The target was a bacterial acyl-CoA thioesterase of the YbgC/FadM family. Its site was a patch of β-strands and the loops beside them, faced by a 64-residue minibinder. All structures here were computer models, and their effects on binding were predicted, not measured.

Target sequence: MARQDYRFFHPFRVRYSEIDAQSVVFNAHYLTYFDTAITEFFRHLGYDHQGYVKRTGKDFHLVKSLVLYEKPILFDAEIEVGVRIEKIGRSSITFALAIFAKGEETRYCTGEIVWVNTDQTTHKPEPVDNEFLELFETFETVKK

Starting binder sequence: GYHIVFEFQFSPNEQILYMFDENDFLYHGEADKKTGLIEIYDEDGNLVEILPFTEETMRELRQP

A model of the two together, with the target as the first chain:
């Protein structure tokens, strides 16, 4: 996925606490970068997911994480995480993510995250909230 | 075939499974030791397959 395939980005500046003994970002933090960027994407859409969880007792369950470590990221790098939705099923959302050097085509990482909306009591899949679908559709139709 | 991407045992006898097929379609399985069965549902909630809940079946489903 090239930079032009993404419309939403969330910036980070890499912190010292994120660096491993090899002076590069430790692999676990990539998932935190992804999760933070997805959270900010929901905010960008105007979707109140926490309100939905409180009202319904349903929440997303992470069922798949894929991270491809293409180039190491160094301390103090300015990066941005692109977020797009690859597909939405009845109960699932598949996110495609990539990490770029800020404002540049240099790609450090690609990833895939699959969430399934589930009932927190039965653990069974439940349809994605219609409000989310409407907000996402509005985001998609505002093309440049 | 299916391959499991997530397993959650929520009681001594019961598990929920999330799986993809070779075309990346999502399914869930309801595995129950009391019935000895894994019931596999598509994303629309239709029952599409029933398998025995055995170590051999689980080993096969865990392979990518």
């Amino acid at each position: 996925m090239a930079r032009q395939d993404y419309r939403f980005f969330h910036p980070f500046r890499v912190r010292y606490s994120e660096i491993d003994a090899q002076s590069v970002v430790f692999n676990a933090h990539y998932l935190t970068y992804f999760d933070t960027a997805i959270t900010e994407f929901f905010r960008h859409l105007g979707y109140d997911h926490q309100g939905y969880v409180k009202r319904t007792g349903k929440d997303f369950h992470l069922v798949k994480s894929l991270v491809l470590y293409e180039k190491p990221i160094l301390f103090d790098a300015e990066i941005e995480v692109g977020v797009r939705i690859e597909k939405i099923g009845r109960s699932s959302i598949t996110f495609a993510l990539a990490i770029f050097a800020k404002g540049e085509e240099t790609r450090y990482c690609t990833g895939e995250i699959v969430w399934v909306n589930t009932d927190q009591t039965t653990h069974k899949p439940e349809p994605v909230d219609n409000e989310f679908l409407e907000l996402f559709e509005t985001f998609e139709t505002v093309k440049k | 075939g299916y391959h499991i991407v997530f397993e959650f045992q929520f009681s001594p006898n019961e598990q929920i499974l999330y799986m993809f097929d070779e075309n990346d379609f999502l399914y869930h399985g309801e595995a129950d030791k009391k019935t000895g069965l894994i019931e596999i549902y598509d994303e629309d909630g239709n029952l599409v397959e029933i398998l025995p809940f055995t170590e051999e079946t689980m080993r096969e489903l865990r392979q990518p």

In the starting model, the binder's first three strands met the target around Val63, Lys64, Val114, Val116 and the His123–Pro125 loop. A binder loop reached a second target segment, Gly89–Ser92. Each design was made from the running best and compared with it, beginning with the starting binder.

The first design carried Glu43→Trp in that binder loop. The glutamate had rested against the target's Gly89 and Arg90, hydrogen bonding to the backbone of Arg90, Ser91 and Ser92 and to both serine side chains. The predicted interaction lost strength against the running best. The variant could not be placed reliably, probably because a bulky indole cannot accept hydrogen bonds as a carboxylate does.

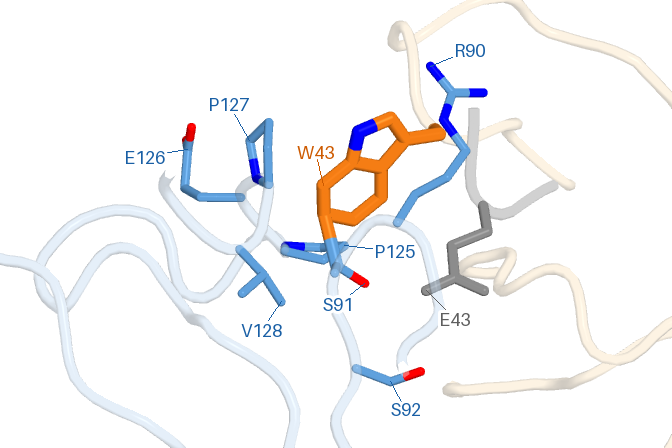
Glu43→Trp, with the old side chain in gray, the new one in orange, and target residues including Arg90, Ser91, Ser92 and Pro125 in blue. Only one of the repeated predictions is pictured each time, with dashes for its possible hydrogen bonds; the description keeps to bonds found in a majority of the models.

Phe6→Thr, in the binder's first strand, replaced a ring that had leaned on the target's Val63. The computed binding call was a gain, and this design became the running best. Thr6 still touched Val63 and added a hydrogen bond to its backbone. That bond may explain the gain, along with threonine's general liking for β-strands.

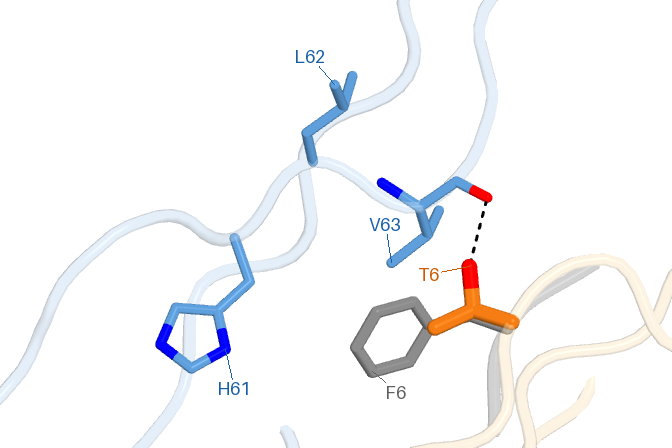
Phe6→Thr beside the target's His61, Leu62 and Val63.

Glu43→Ser shortened the side chain that hydrogen bonded to the target's Arg90–Ser92. The predicted verdict was strongly destabilizing for binding, and Glu43 stayed. No dependable pose emerged. Serine is polar, but it probably lacked the reach and charge to hold several donors at once.

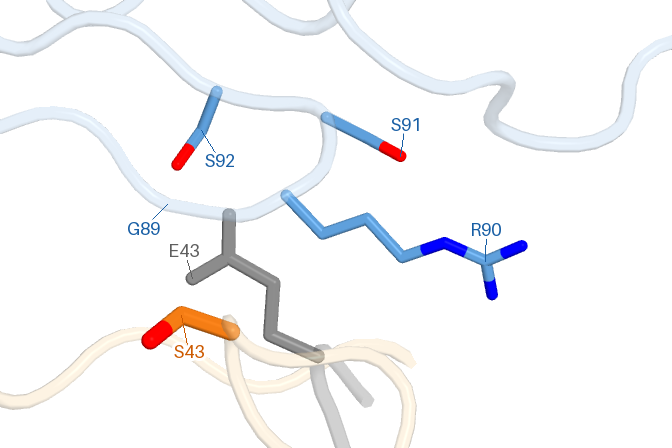
Glu43→Ser with the target's Gly89, Arg90, Ser91 and Ser92.

Glu30→Asp, in the third strand, trimmed a residue that lay against the target's Lys124 and formed a salt bridge with it. The modelled interaction kept about the strength of the running best, and the edit was not adopted. Asp30 preserved both interactions, although binder Ile16 lost touch with the target's His123. Either acid seemed able to reach the flexible lysine.

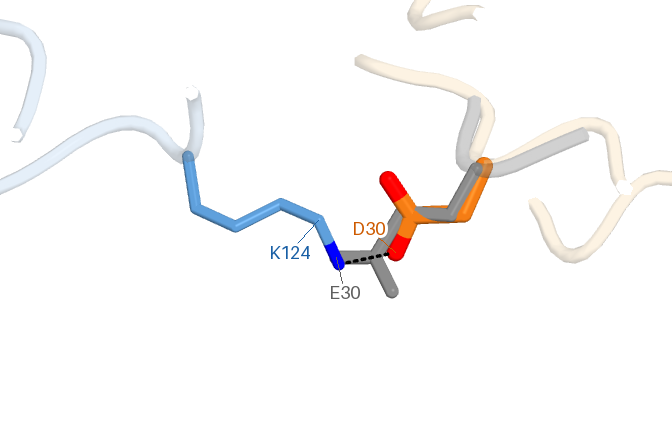
Glu30→Asp next to the target's Lys124.

The next design paired Glu30→Asp, at the same salt bridge, with Asp44→Glu, at a loop position that had only grazed the target's Arg90. The predicted binding call was essentially no change, so neither edit was kept. Asp30 held the salt bridge with less packing, Glu44 settled against Arg90, and binder Ile16 moved from the target's His123 to Lys124. These small shifts may have cancelled out or mattered little.

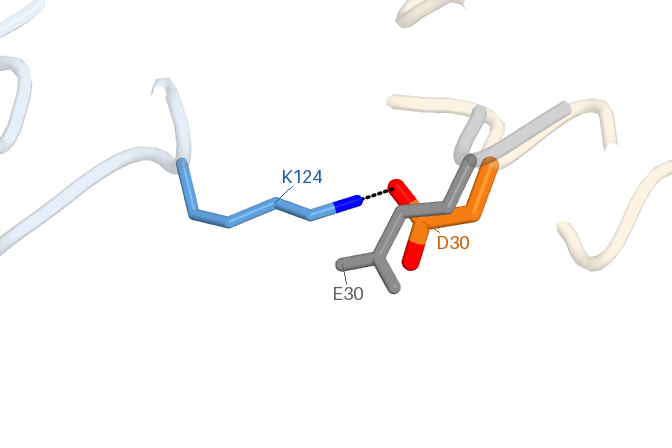
Glu30→Asp from the paired design, with the target's Lys124.

Phe8→Glu was combined with Asp44→Glu. Phe8, in the first strand, had contacted the target's His123, while Asp44 sat at the fringe of its Arg90. The pair was computed to be about neutral for binding and was set aside. Glu8 touched and hydrogen bonded to the target's His61, perhaps offsetting the lost ring contact, and Glu44 hardly reached Arg90.

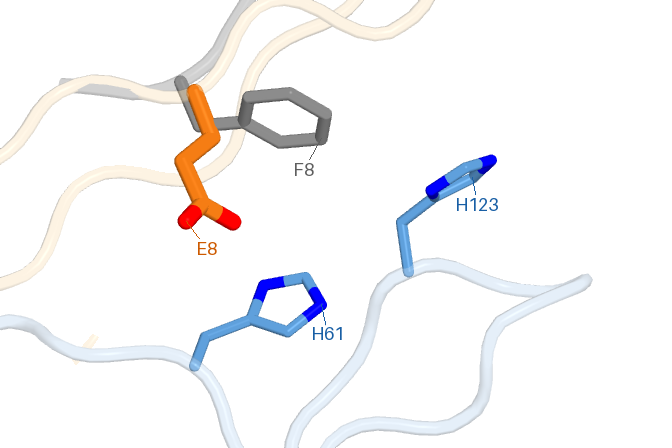
Phe8→Glu with the target's His61 and His123.

Leu26→Gln changed a third-strand residue that had only brushed the target's Ser92 and Val116. The predicted interaction lost a great deal of strength against the running best, and the variant had no trustworthy pose. Such light contacts did not explain the loss. Leucine may have supported the binder's fold or occupied a sheltered space unsuited to an amide.

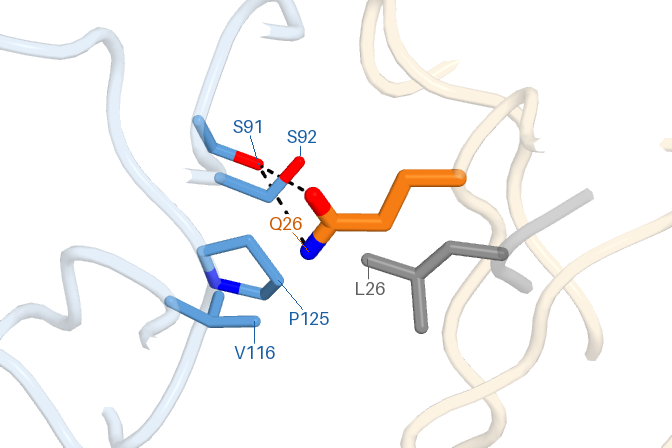
Leu26→Gln near the target's Ser91, Ser92, Val116 and Pro125.

Asp24→Trp, also in the third strand, replaced a residue in marginal contact with the target's Lys64 and Lys87. The computed binding call was a large loss, and Asp24 remained. The binder's placement became uncertain. A small acid plausibly suited the two nearby lysines, whereas tryptophan removed the charge and may have crowded them.

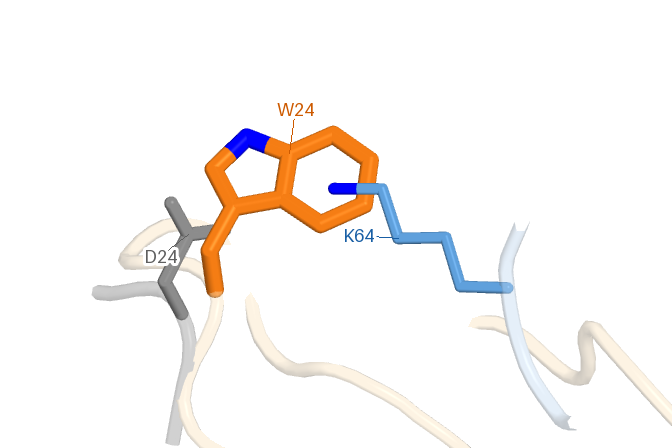
Asp24→Trp beside the target's Lys64.

Phe10→Asn and His28→Trp came together. Phe10, in the first strand, had lain against the target's His123, and His28, in the third, against its Pro125. The predicted verdict was stabilizing for binding, and both edits joined Thr6 in the running best. Asn10 hydrogen bonded to the target's His123 and the backbone of Thr122, while Trp28 covered Lys124 and Pro125. Elsewhere, binder Thr6 traded the target's Val63 for packing and a hydrogen bond with His61, which binder Phe8 now also touched, and binder Phe20 left the target's Val114. Polar pairing and a broader ring probably suited this target loop, but neither edit could be credited alone.

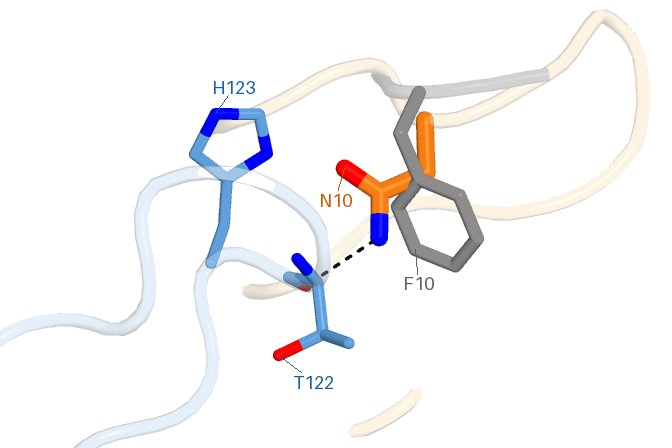
Phe10→Asn with the target's Thr122 and His123, the old binder laid onto the new pose.

Asn10→Glu then replaced the amide bonded to the target's Thr122 backbone and His123. The modelled interaction lost strength against the running best. Glu10 touched both residues and kept a bond to His123, but the backbone bond disappeared. Binder Thr6 and Tyr18 also lost hydrogen bonds to the target's His61 and Thr118, respectively, and binder Ile16 left His123. A likely cause was that a carboxylate cannot donate a hydrogen bond to a backbone carbonyl.

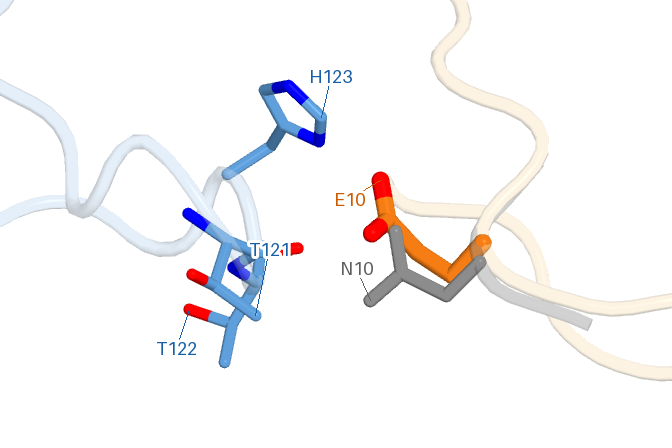
Asn10→Glu beside the target's Thr121, Thr122 and His123.

Phe20→Leu altered a second-strand residue that by then rested on the target's Val63. The predicted binding call was a gain, and the edit was carried forward. Leu20 lay against the target's Lys64. Binder Asp24 gained a backbone hydrogen bond to the target's Lys87 and contact with Val114, though it also neared the like-charged Glu112, and binder Glu43 lost its bond to the target's Ser91 side chain. The smaller leucine may have let this edge sit closer.

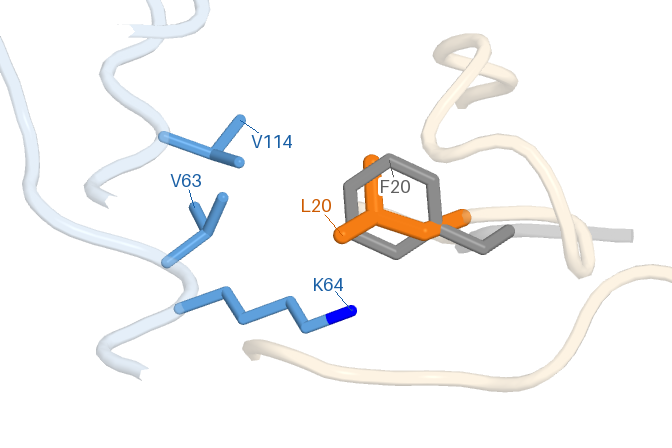
Phe20→Leu among the target's Val63, Lys64 and Val114.

Ile16→Leu and Tyr18→Val changed the second strand together. Ile16 had touched the target's His123 and Lys124. Tyr18 had nestled among its His61, Val116, Thr118, His123 and Pro125, hydrogen bonding to Thr118 and the His123 backbone. The pair was predicted to be severely destabilizing for binding, with no reliable pose. Losing tyrosine's ring and hydroxyl seemed the likelier cause, although the edits were not separated.

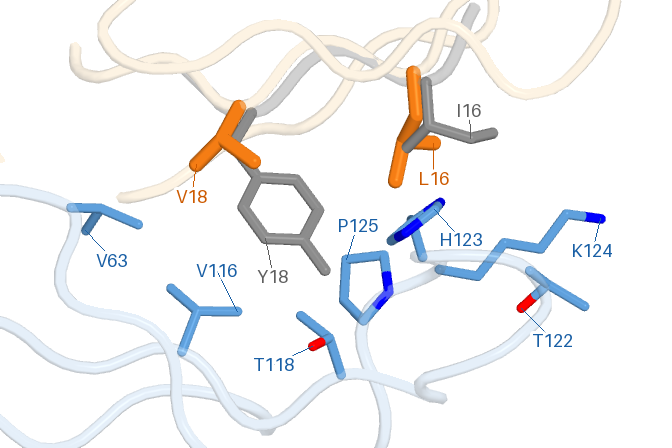
Tyr18→Val and Ile16→Leu with target residues including Val116, Thr118, His123, Lys124 and Pro125.

Glu43→Lys reversed the charge of the residue bonded to the target's Arg90–Ser92 backbone and Ser92 hydroxyl. The computed interaction was far weaker than that of the running best, and its geometry was unresolved. Lysine presumably offered a donor where acceptors were needed, and put a positive charge near Arg90.

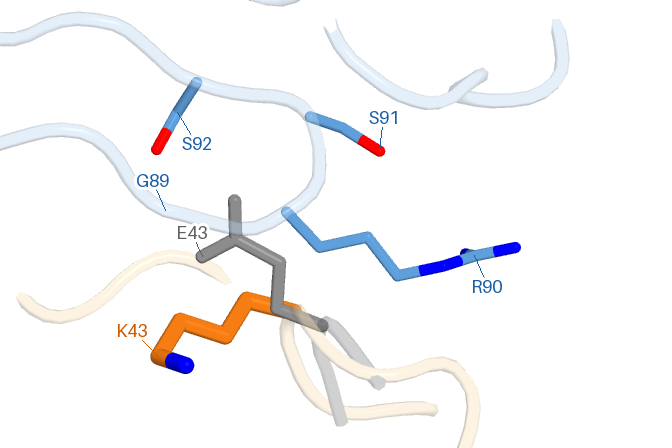
Glu43→Lys at the target's Gly89–Ser92 segment.

Thr6→Tyr was paired with Glu43→Tyr. Thr6 had touched and hydrogen bonded to the target's His61, while Glu43 had held its Gly89–Ser92 segment. The predicted binding call was a heavy loss, and neither edit was kept. The binder could not be positioned with confidence. Given the other edits at position 43, losing glutamate could have been enough, leaving the effect of Tyr6 unknown.

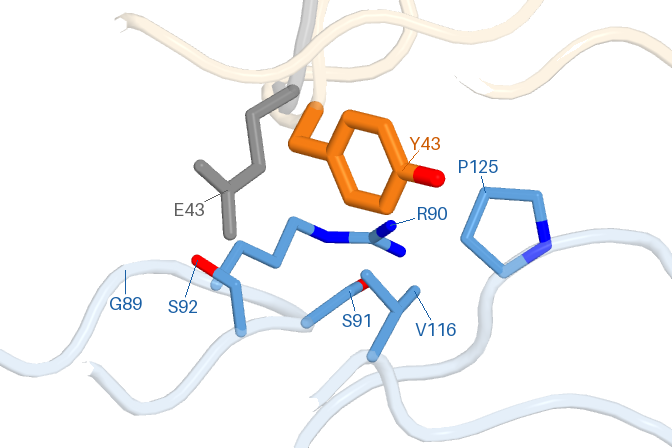
Glu43→Tyr near the target's Gly89–Ser92, Val116 and Pro125, the variant laid onto the earlier design's pose.

Tyr18→His put a smaller ring in the space lined by the target's His61, Val116, Thr118, His123 and Pro125. The computed verdict was destabilizing for binding, and Tyr18 stayed. His18 kept the bond to the His123 backbone but lost the Thr118 bond and the packing against His61 and His123. Binder Leu26 gained contact with the target's Ser92 and Pro125, apparently too little to make up for histidine's shorter reach.

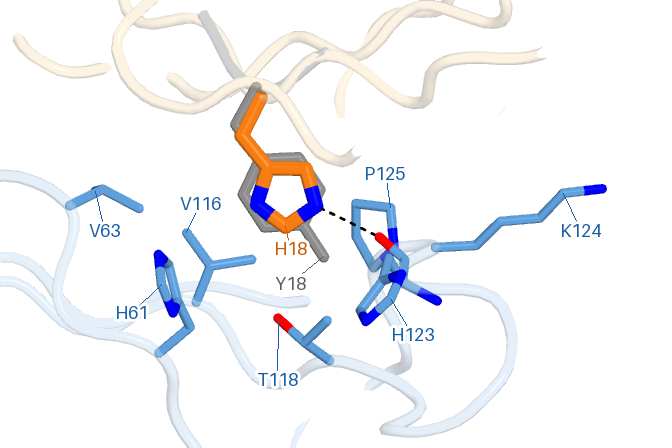
Tyr18→His with target residues including His61, Val116, Thr118, His123 and Pro125.

Asn10→His exchanged the amide bonded to the target's Thr122 backbone and His123 for a polar ring. The predicted interaction lost strength against the running best. His10 lay against Thr122 and made neither hydrogen bond, suggesting that asparagine's geometry mattered as well as its polarity.

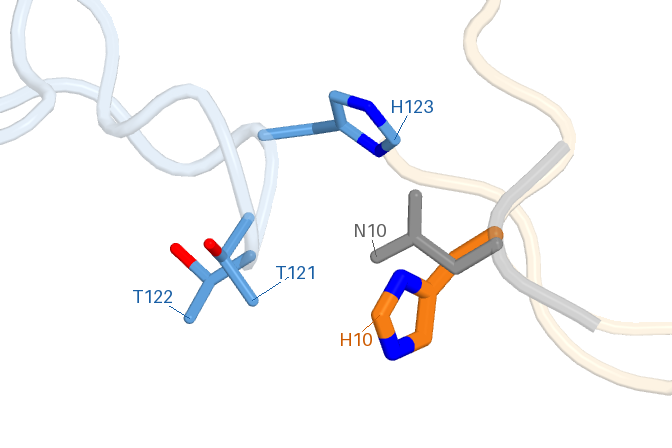
Asn10→His next to the target's Thr121, Thr122 and His123.

The best design overall carried Phe6→Thr, Phe10→Asn, Phe20→Leu and His28→Trp. Its predicted binding was far better than that of the start, and its interface was modelled with confidence.

Final binder sequence: GYHIVTEFQNSPNEQILYMLDENDFLYWGEADKKTGLIEIYDEDGNLVEILPFTEETMRELRQP

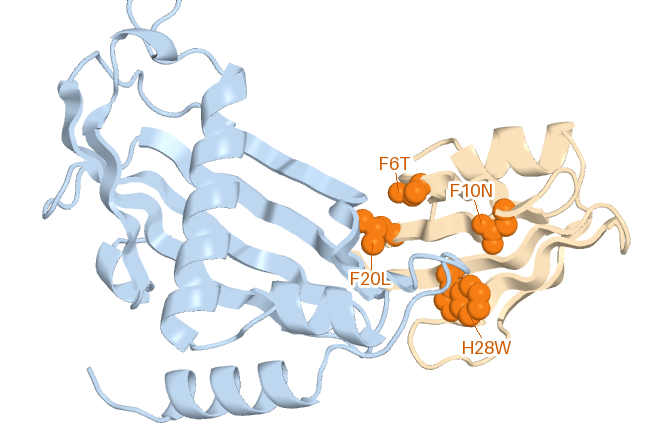
The whole final complex, with the target in pale blue, the binder in pale orange and the side chains that differ from the start as orange spheres.

The predictions favored a binder built around two anchors: Glu43, accepting hydrogen bonds from the target's Arg90–Ser92, and Tyr18, filling the space between its His61, Val116 and Pro125 while bonding to Thr118 and the His123 backbone. Around these, they preferred small polar side chains on the first strand, with Thr6 by the target's His61 and Asn10 by its Thr122 and His123. Leucine suited position 20 better than phenylalanine, and a broad Trp28 over the target's Lys124 and Pro125 was favored together with Asn10. Either acid served at position 30, opposite Lys124, and positions 8 and 44 tolerated glutamate.

The predictions argued against replacing Glu43, shrinking Tyr18, or swapping Asn10 for glutamate or histidine. They also favored keeping Leu26 hydrophobic and Asp24 small and acidic, even though both had made only faint contact with the target when they were edited.